Stepwise mutation of a minibinder against a Burkholderiaceae RNase A-like domain-containing protein

The target was an RNase A-like domain-containing protein from Burkholderiaceae.

Target sequence: MSSFTNLERAEWAISEVMRAHTTQIRKWAECSGSGGPLTLTQRVASDVGYGIARQTGKMTRMNEVVVVLKYQTYNGMPYYILTAYVG

Starting binder sequence: DESIVVQIVVFFRYVLEQSEEVTEELLDAIRNFIIFRLGEVGDKRIFKKVIKRLKERQPPQVKKNPKLFKRFMKQLRKYLREVYGEDEDD

A model of the two together, with the target as the first chain:
């Protein structure tokens, strides 16, 4: 189980991942999202979330962020954030 | 779920950052997407939080276009009133 610590850290973390992959996102969108959803994984400079081990209940701080984009034209928007999480 | 608030706010900011020009057409598309995503949740408290965060988190691109952003926010608030009922005294 994992979660972002709060909304502000989540906003920062997701934005950093997307900015770091701007060229990849643009090329993927220009190819009409061929190959399905685009998954971006990046370790950010600060801890932005935590994980809790199901078997031990142990909490660990985390700084690896996954952002998944889905290509789908909806009202003129070519893609959107499908999900984003730590871990 | 509050994660949708983050996704909408980041999406709004990122799309505007990637755009060469902020236009009424662009903001209309973003507004319609926001309404779609919030309609899936059906919770006016989440909708209100999105409106608050969008106002608090204005990227430079909308600060340069205050008239367009004002219209965008007015339309979001209008949708909130029409779908969830107005509760301005709360």
């Amino acid at each position: 189980m994992s979660s972002f610590t709060n909304l502000e850290r989540a906003e920062w973390a997701i934005s950093e991942v997307m900015r770091a992959h701007t060229t990849q996102i643009r090329k993927w969108a220009e190819c009409s999202g061929s190959g399905g959803p685009l998954t971006l994984t990046q370790r950010v400079a600060s801890d932005v979330g935590y994980g809790i081990a199901r078997q031990t209940g142990k909490m660990t701080r985390m700084n690896e962020v996954v952002v998944v984009l889905k290509y789908q034209t909806y009202n003129g928007m070519p893609y959107y954030i499908l999900t984003a999480y730590v871990g | 779920d509050e994660s949708i608030v983050v996704q909408i706010v980041v999406f709004f900011r990122y799309v505007l950052e990637q755009s060469e020009e902020v236009t009424e057409e662009l903001l209309d598309a973003i507004r319609n997407f926001i309404i779609f995503r919030l309609g899936e949740v059906g919770d006016k408290r989440i909708f209100k939080k999105v409106i608050k965060r969008l106002k608090e988190r204005q990227p430079p691109q909308v600060k340069k276009n205050p008239k367009l952003f004002k219209r965008f926010m007015k339309q979001l608030r209008k949708y909130l009133r029409e779908v969830y009922g107005e509760d301005e005294d709360d």

All structures and binding outcomes here came from computation, and none was measured experimentally.

The first step was Phe36→Leu, and the variant's predicted affinity stayed level with that of the starting design, which remained the current lead. Phe36, in the binder's second helix, lay against target Tyr74, and leucine kept that contact. An aromatic ring did not appear necessary there.

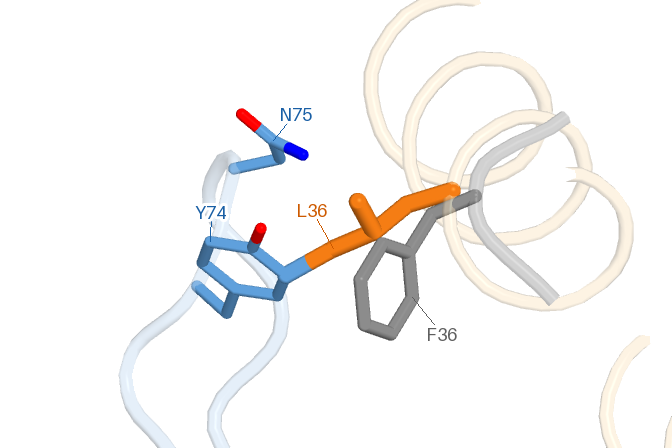
Phe36→Leu beside target Tyr74 and Asn75, with the old side chain in gray, the new one in orange and target residues in blue. Here and below, any dashes link polar atoms that lie close in one sampled model; the discussion ignores those that don't recur across predictions.

Gln18→Ser with Arg37→Val likely disfavored complex formation, and the pair was dropped. Gln18, in the binder's first helix, had only grazed target Thr22 and Arg26, whereas Arg37, in the second, had hydrogen-bonded to the backbone of target Ile81. Valine's side chain cannot make that bond, a plausible cost, but the variant could not be placed reliably on the target and neither mutation was tested alone.

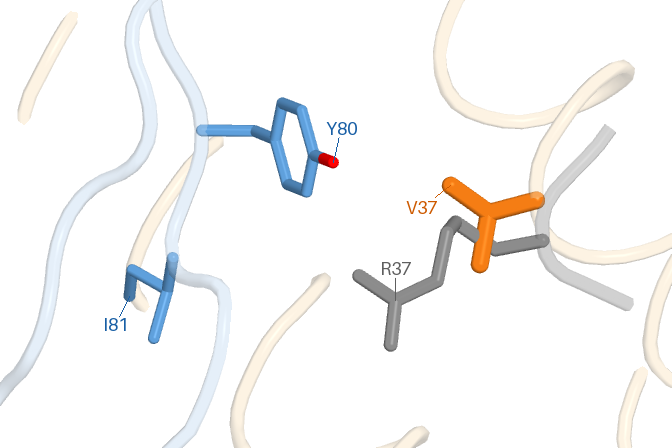
Arg37→Val with target Tyr80 and Ile81.

Glu2→Ile with Val10→Ala, both in the first helix, yielded a binder predicted to grip the target about as firmly as the current lead, and neither was kept. Position 2 lost its faint touch on target Leu7. Val10 had reached target Glu11, Ile14 and Ile81, while alanine held only Ile14. New contacts from binder Gln7 to target Thr83 and Ala84, and from binder Phe11 to target Ile81, may have compensated.

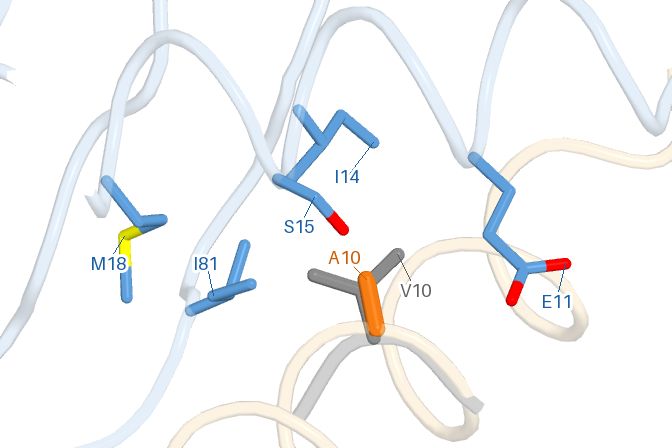
Val10→Ala with target Glu11, Ile14, Ser15, Met18 and Ile81.

The next step evaluated Phe36→Tyr, and the result was modelled to bind as tightly as the current lead, which stood. The new ring rested on target Tyr74 as the old one had, and the added hydroxyl found no hydrogen-bond partner on the target.

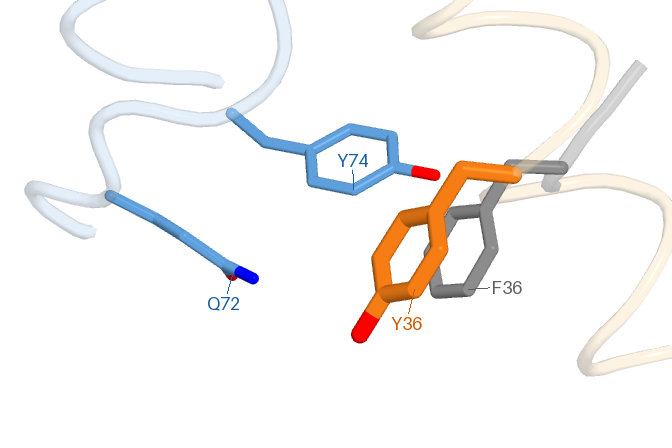
Phe36→Tyr with target Gln72 and Tyr74.

The Ala29→Met variant's affinity probably matched the current lead's, so alanine stayed. From the second helix, Ala29 touched Met77 in a target loop, and the longer methionine reached Gly76 as well. The loop seemed to accommodate extra bulk without rewarding it.

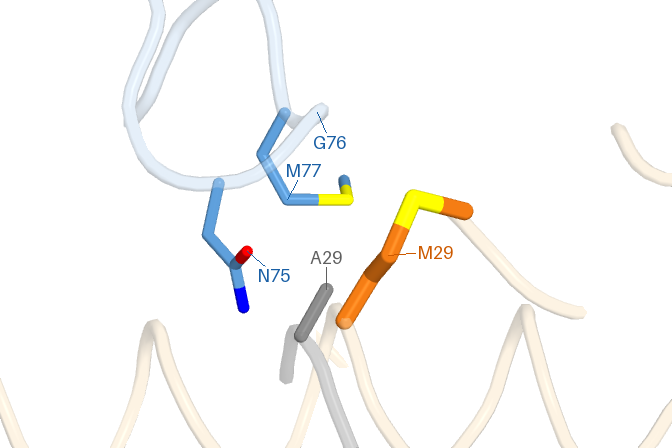
Ala29→Met with target Asn75, Gly76 and Met77.

Arg53→Leu likely left complex formation unaffected and was set aside. Arg53, in the binder's third helix, had formed a salt bridge with target Glu11, and leucine made no lasting contact with the target. The bridge seemed dispensable, perhaps because charge pairing near water often gains little over leaving both groups solvated.

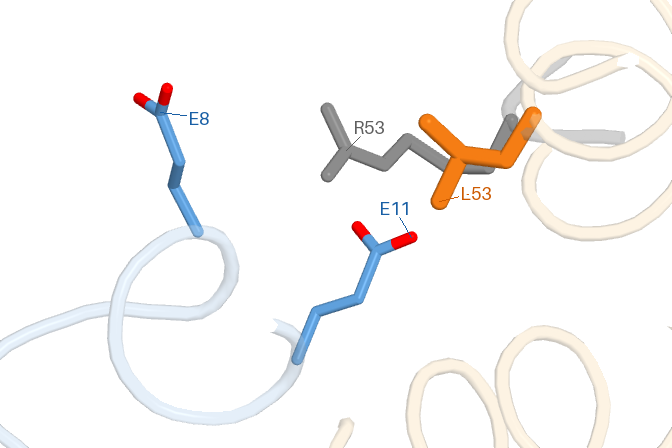
Arg53→Leu with target Glu8 and Glu11.

Arg57→Glu gave a binder expected to hold the target just as firmly as the current lead, which was retained. Arg57, in a binder loop, had paired with target Glu8 and Glu11, while glutamate engaged neither. That even a charge reversal was tolerated suggested that these bridges mattered little and that the new side chain could stay clear of the acidic patch.

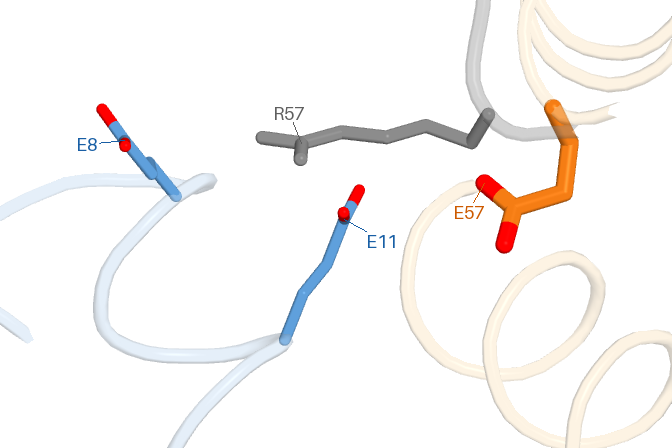
Arg57→Glu with target Glu8 and Glu11.

Tyr14→Asn and Glu17→His were evaluated together, and the predicted result was a looser binder than the current lead, so both were discarded. In the first helix, Tyr14 had lain against target Met18 and hydrogen-bonded to Thr22, and Glu17 had formed a salt bridge with target Arg19. Asparagine lacks tyrosine's reach and histidine lacks glutamate's negative charge. Either could have mattered, but the modelled complex was too uncertain to show new contacts.

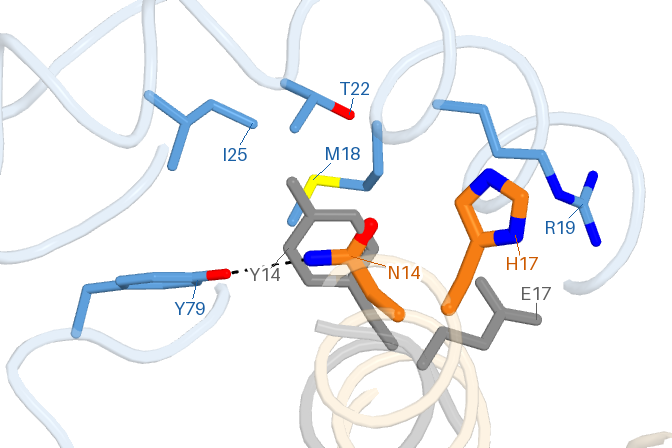
Tyr14→Asn and Glu17→His with target Met18, Arg19, Thr22, Ile25 and Tyr79.

With Tyr14→Leu and Arg53→Tyr, affinity probably sank below the current lead's, and the pair was rejected. Again no dependable binding geometry emerged. Leucine is hydrophobic but cannot reproduce the hydrogen bond from binder Tyr14 to target Thr22. Since the bridge from binder Arg53 to target Glu11 had already seemed expendable, suspicion fell on position 14, although a bulky tyrosine at 53 could have carried its own cost.

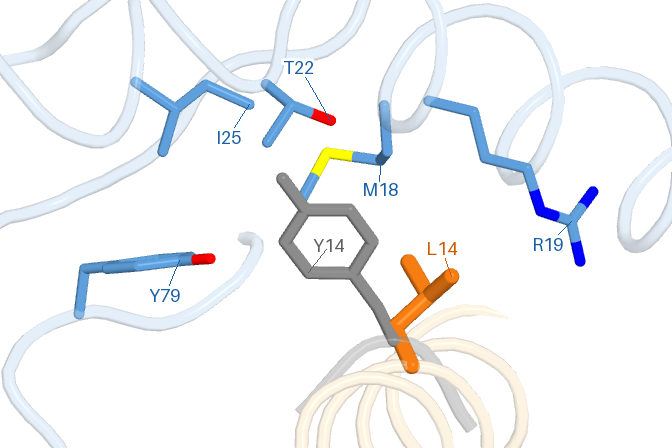
Tyr14→Leu with target Met18, Arg19, Thr22, Ile25 and Tyr79.

Glu2→Tyr with Gln7→Asn likely favored complex formation, and this variant became the current lead. Both sites lay early in the first helix. Tyr2 only brushed target Leu7, as glutamate had, and Asn7 kept glutamine's contact with target Ile81. Binder Arg13 no longer sat close to the like charge of target Arg19, but that had also happened in steps with no predicted gain, and binder Arg57 lost its bridge to target Glu8. The contacts did not explain the improvement, and neither mutation could be credited alone.

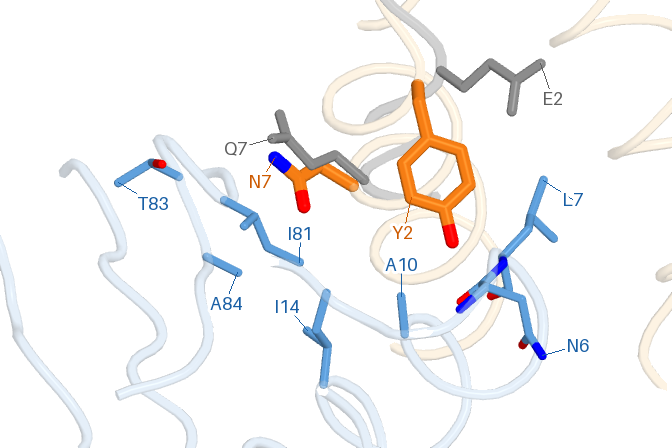
Gln7→Asn and Glu2→Tyr with target Asn6, Leu7, Ala10, Ile14, Ile81, Thr83 and Ala84.

Ala29→Leu with Phe33→Trp produced a binder predicted to grip as firmly as the current lead, and the pair was not adopted. In the second helix, position 29 traded target Met77 for Asn75, while tryptophan at 33 kept target Tyr80 and added Met77. Binder Val15 lost its contact with that methionine. The larger side chains appeared merely to redistribute contacts around the target loop.

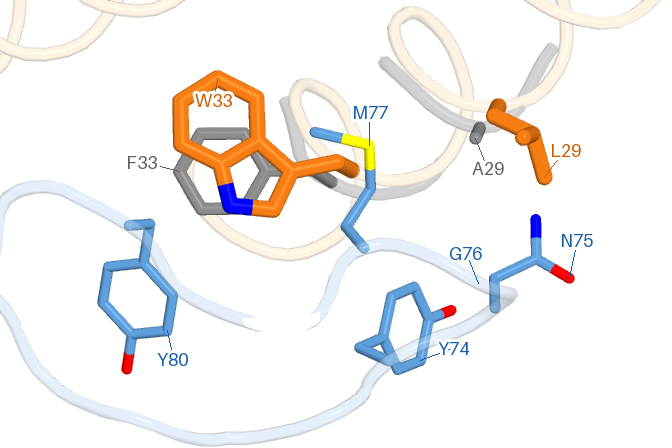
Phe33→Trp and Ala29→Leu with target Tyr74, Asn75, Gly76, Met77 and Tyr80.

Ala29→Ser came next, and the modelled binder was as tight as the current lead, which kept its alanine. Serine preserved the contact with target Met77 and added a hydrogen bond to the backbone of target Asn75. That bond may only have replaced bonds to water, and position 29 again looked permissive.

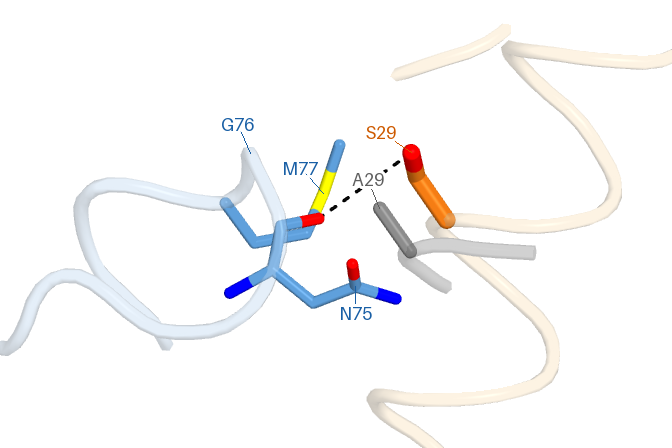
Ala29→Ser with target Asn75, Gly76 and Met77.

The Val6→Ala variant's affinity probably rose above the current lead's, and the mutation was carried forward. Val6, in the first helix, had met target Leu7, Ala10 and Glu11, and alanine kept Ala10 and Glu11. Binder Val5 took up the contact with target Leu7, and binder Tyr2 reached target Thr5. Binder Arg13 gained a salt bridge to target Glu11, while binder Arg53 and Arg57 lost bridges to target Glu8 and Glu11, respectively. The smaller side chain may have let the helix settle better against the target, and alanine also favors helices more than β-branched valine does.

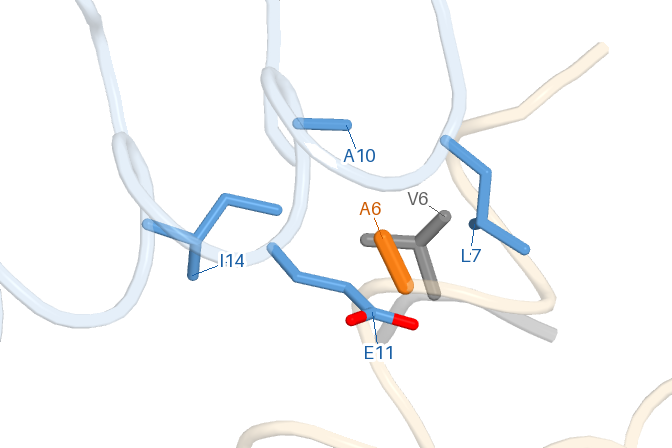
Val6→Ala with target Leu7, Ala10, Glu11 and Ile14.

Phe11→Gln likely made no difference to complex formation and was not kept. Phe11, in the first helix, had covered target Met77, Tyr79 and Tyr80. Glutamine touched target Met77, Tyr80 and Ile81 and hydrogen-bonded to the backbone of Tyr79 and Ile81, while binder Val15 lost target Met77. Polar bonds to the target strand apparently made up for the missing ring.

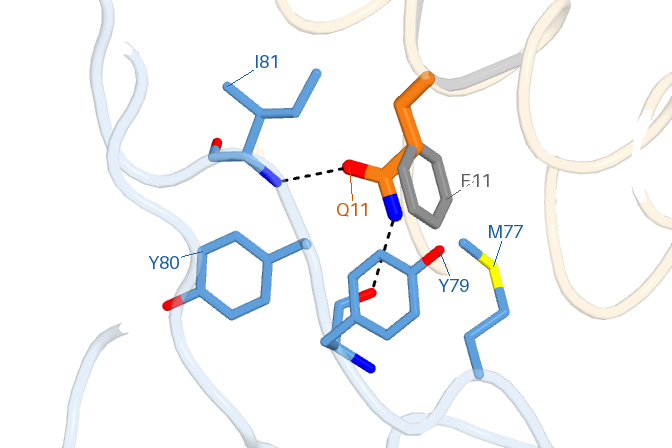
Phe11→Gln with target Met77, Tyr79, Tyr80 and Ile81.

Phe33→Met yielded a binder predicted to grip the target more firmly, and it became the current lead. Phenylalanine had by then rested only on target Tyr80, whereas methionine reached both Tyr80 and Met77. Binder Tyr14 also gained target Ile25, and binder Ala29 gained target Gly76. Tryptophan had reached the same residues from position 33 without benefit, though alongside Ala29→Leu, so the advantage may have come from a slim, flexible side chain that let its neighbors fit better.

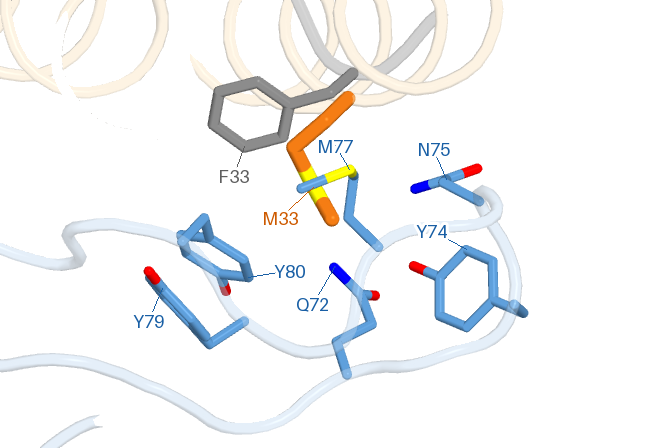
Phe33→Met with target Gln72, Tyr74, Asn75, Met77, Tyr79 and Tyr80.

The following step evaluated Ala6→Gly with Phe36→Asp, and the computed outcome was a looser binder than the current lead, so neither was retained. Glycine gave up alanine's close fit against target Ala10 and Glu11, only skimming Leu7, Glu11 and Ile14. Phe36 had spanned target Gln72, Tyr74 and Tyr80, while aspartate held only Tyr74, albeit with a hydrogen bond. Binder Val10 also lost target Ile81, and binder Tyr14 lost target Ile25. A more flexible first helix and reduced nonpolar cover at 36 were both plausible causes.

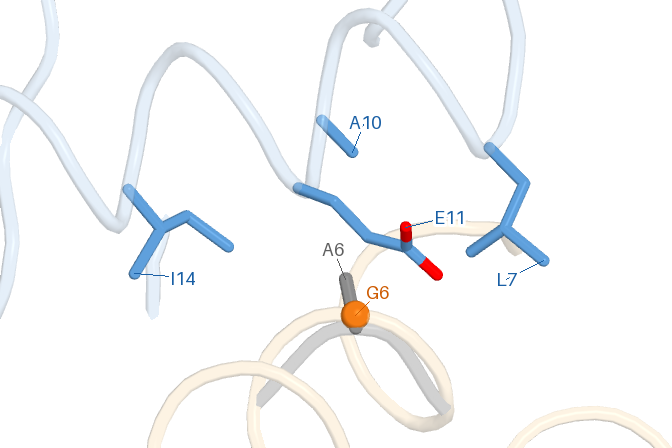
Ala6→Gly with target Leu7, Ala10, Glu11 and Ile14.

With Asn7→Gln and Phe11→Ala, predicted affinity fell below the current lead's, and the pair was dropped. Glutamine extended position 7 from target Ile81 to Thr83 and Ala84. Alanine at 11 touched only target Ile81, abandoning Met77, Tyr79 and Tyr80, and binder Phe36 lost target Tyr74. Alanine offered neither phenylalanine's surface nor the hydrogen bonds glutamine had made at 11, which could explain the decline, but the reversal at position 7 might also have contributed.

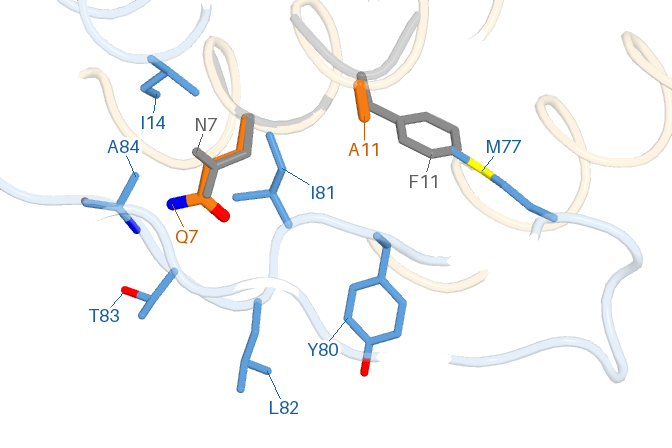
Asn7→Gln and Phe11→Ala with target Ile14, Met77, Tyr80, Ile81, Leu82, Thr83 and Ala84.

Tyr14→Arg with Phe36→Gly likely disfavored complex formation by a large margin, and the current lead stood. Arginine kept target Met18 and the hydrogen bond to Thr22, and added bonds to Tyr79 and the Met18 backbone, but lost Ile25. Glycine at 36 let go of target Gln72, Tyr74 and Tyr80, and the bridge from binder Glu17 to target Arg19 disappeared. Extra hydrogen bonds apparently could not offset losing both rings, although the cost could not be divided between the mutations.

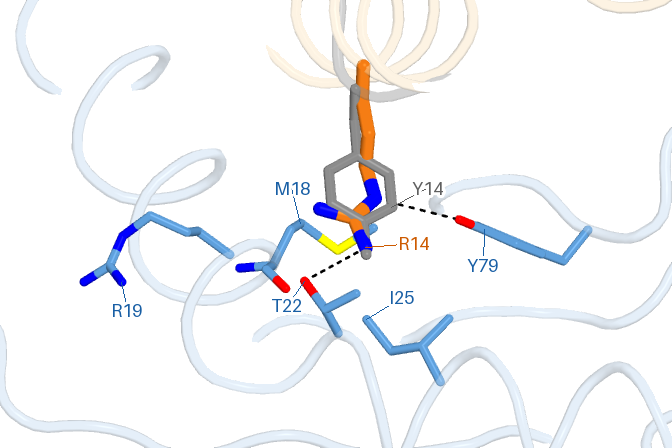
Tyr14→Arg with target Met18, Arg19, Thr22, Ile25 and Tyr79.

The best design overall carried Glu2→Tyr, Val6→Ala, Gln7→Asn and Phe33→Met. It was predicted to bind far better than the starting design, with a confidently modelled interface.

Final binder sequence: DYSIVANIVVFFRYVLEQSEEVTEELLDAIRNMIIFRLGEVGDKRIFKKVIKRLKERQPPQVKKNPKLFKRFMKQLRKYLREVYGEDEDD

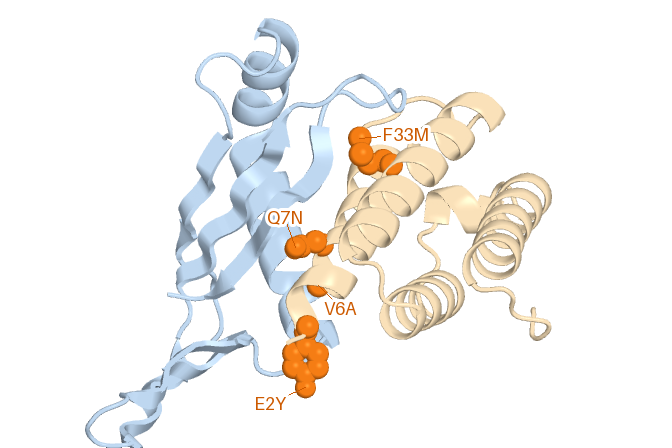
The whole final complex, with the target in pale blue, the binder in pale orange and side chains that differ from the start as orange spheres.

The predictions favored a binder whose first two helices fit closely against the target's helical face, its Tyr79 to Ile81 strand and its Tyr74 to Met77 loop. On the binder's first helix, they favored a small alanine at 6 against target Ala10 and Glu11, along with Tyr2 and Asn7, which were supported only as a pair. Binder position 11 seemed to need a side chain long enough to reach target Met77 and Tyr80, either phenylalanine or a hydrogen-bonding glutamine. Binder Tyr14 offered both a ring for target Met18 and Ile25 and a hydroxyl for Thr22, and every variant replacing it fared worse, though always with a second mutation.

On the binder's second helix, the predictions favored flexible methionine at 33 against target Met77 and Tyr80, and a sizeable, mostly nonpolar side chain at 36 against target Tyr74. Binder Arg37, bonded to the target strand's backbone, and Glu17, paired with target Arg19, looked worth keeping on less direct evidence. Binder position 29 was permissive, and the salt bridges from Arg53 and Arg57 each seemed optional. The changes to avoid, all judged from paired mutations, were replacing binder Tyr14, glycine at 6 or 36, aspartate at 36 and alanine at 11. Added hydrogen bonds did not by themselves raise predicted affinity, whereas better-fitting side chains appeared to.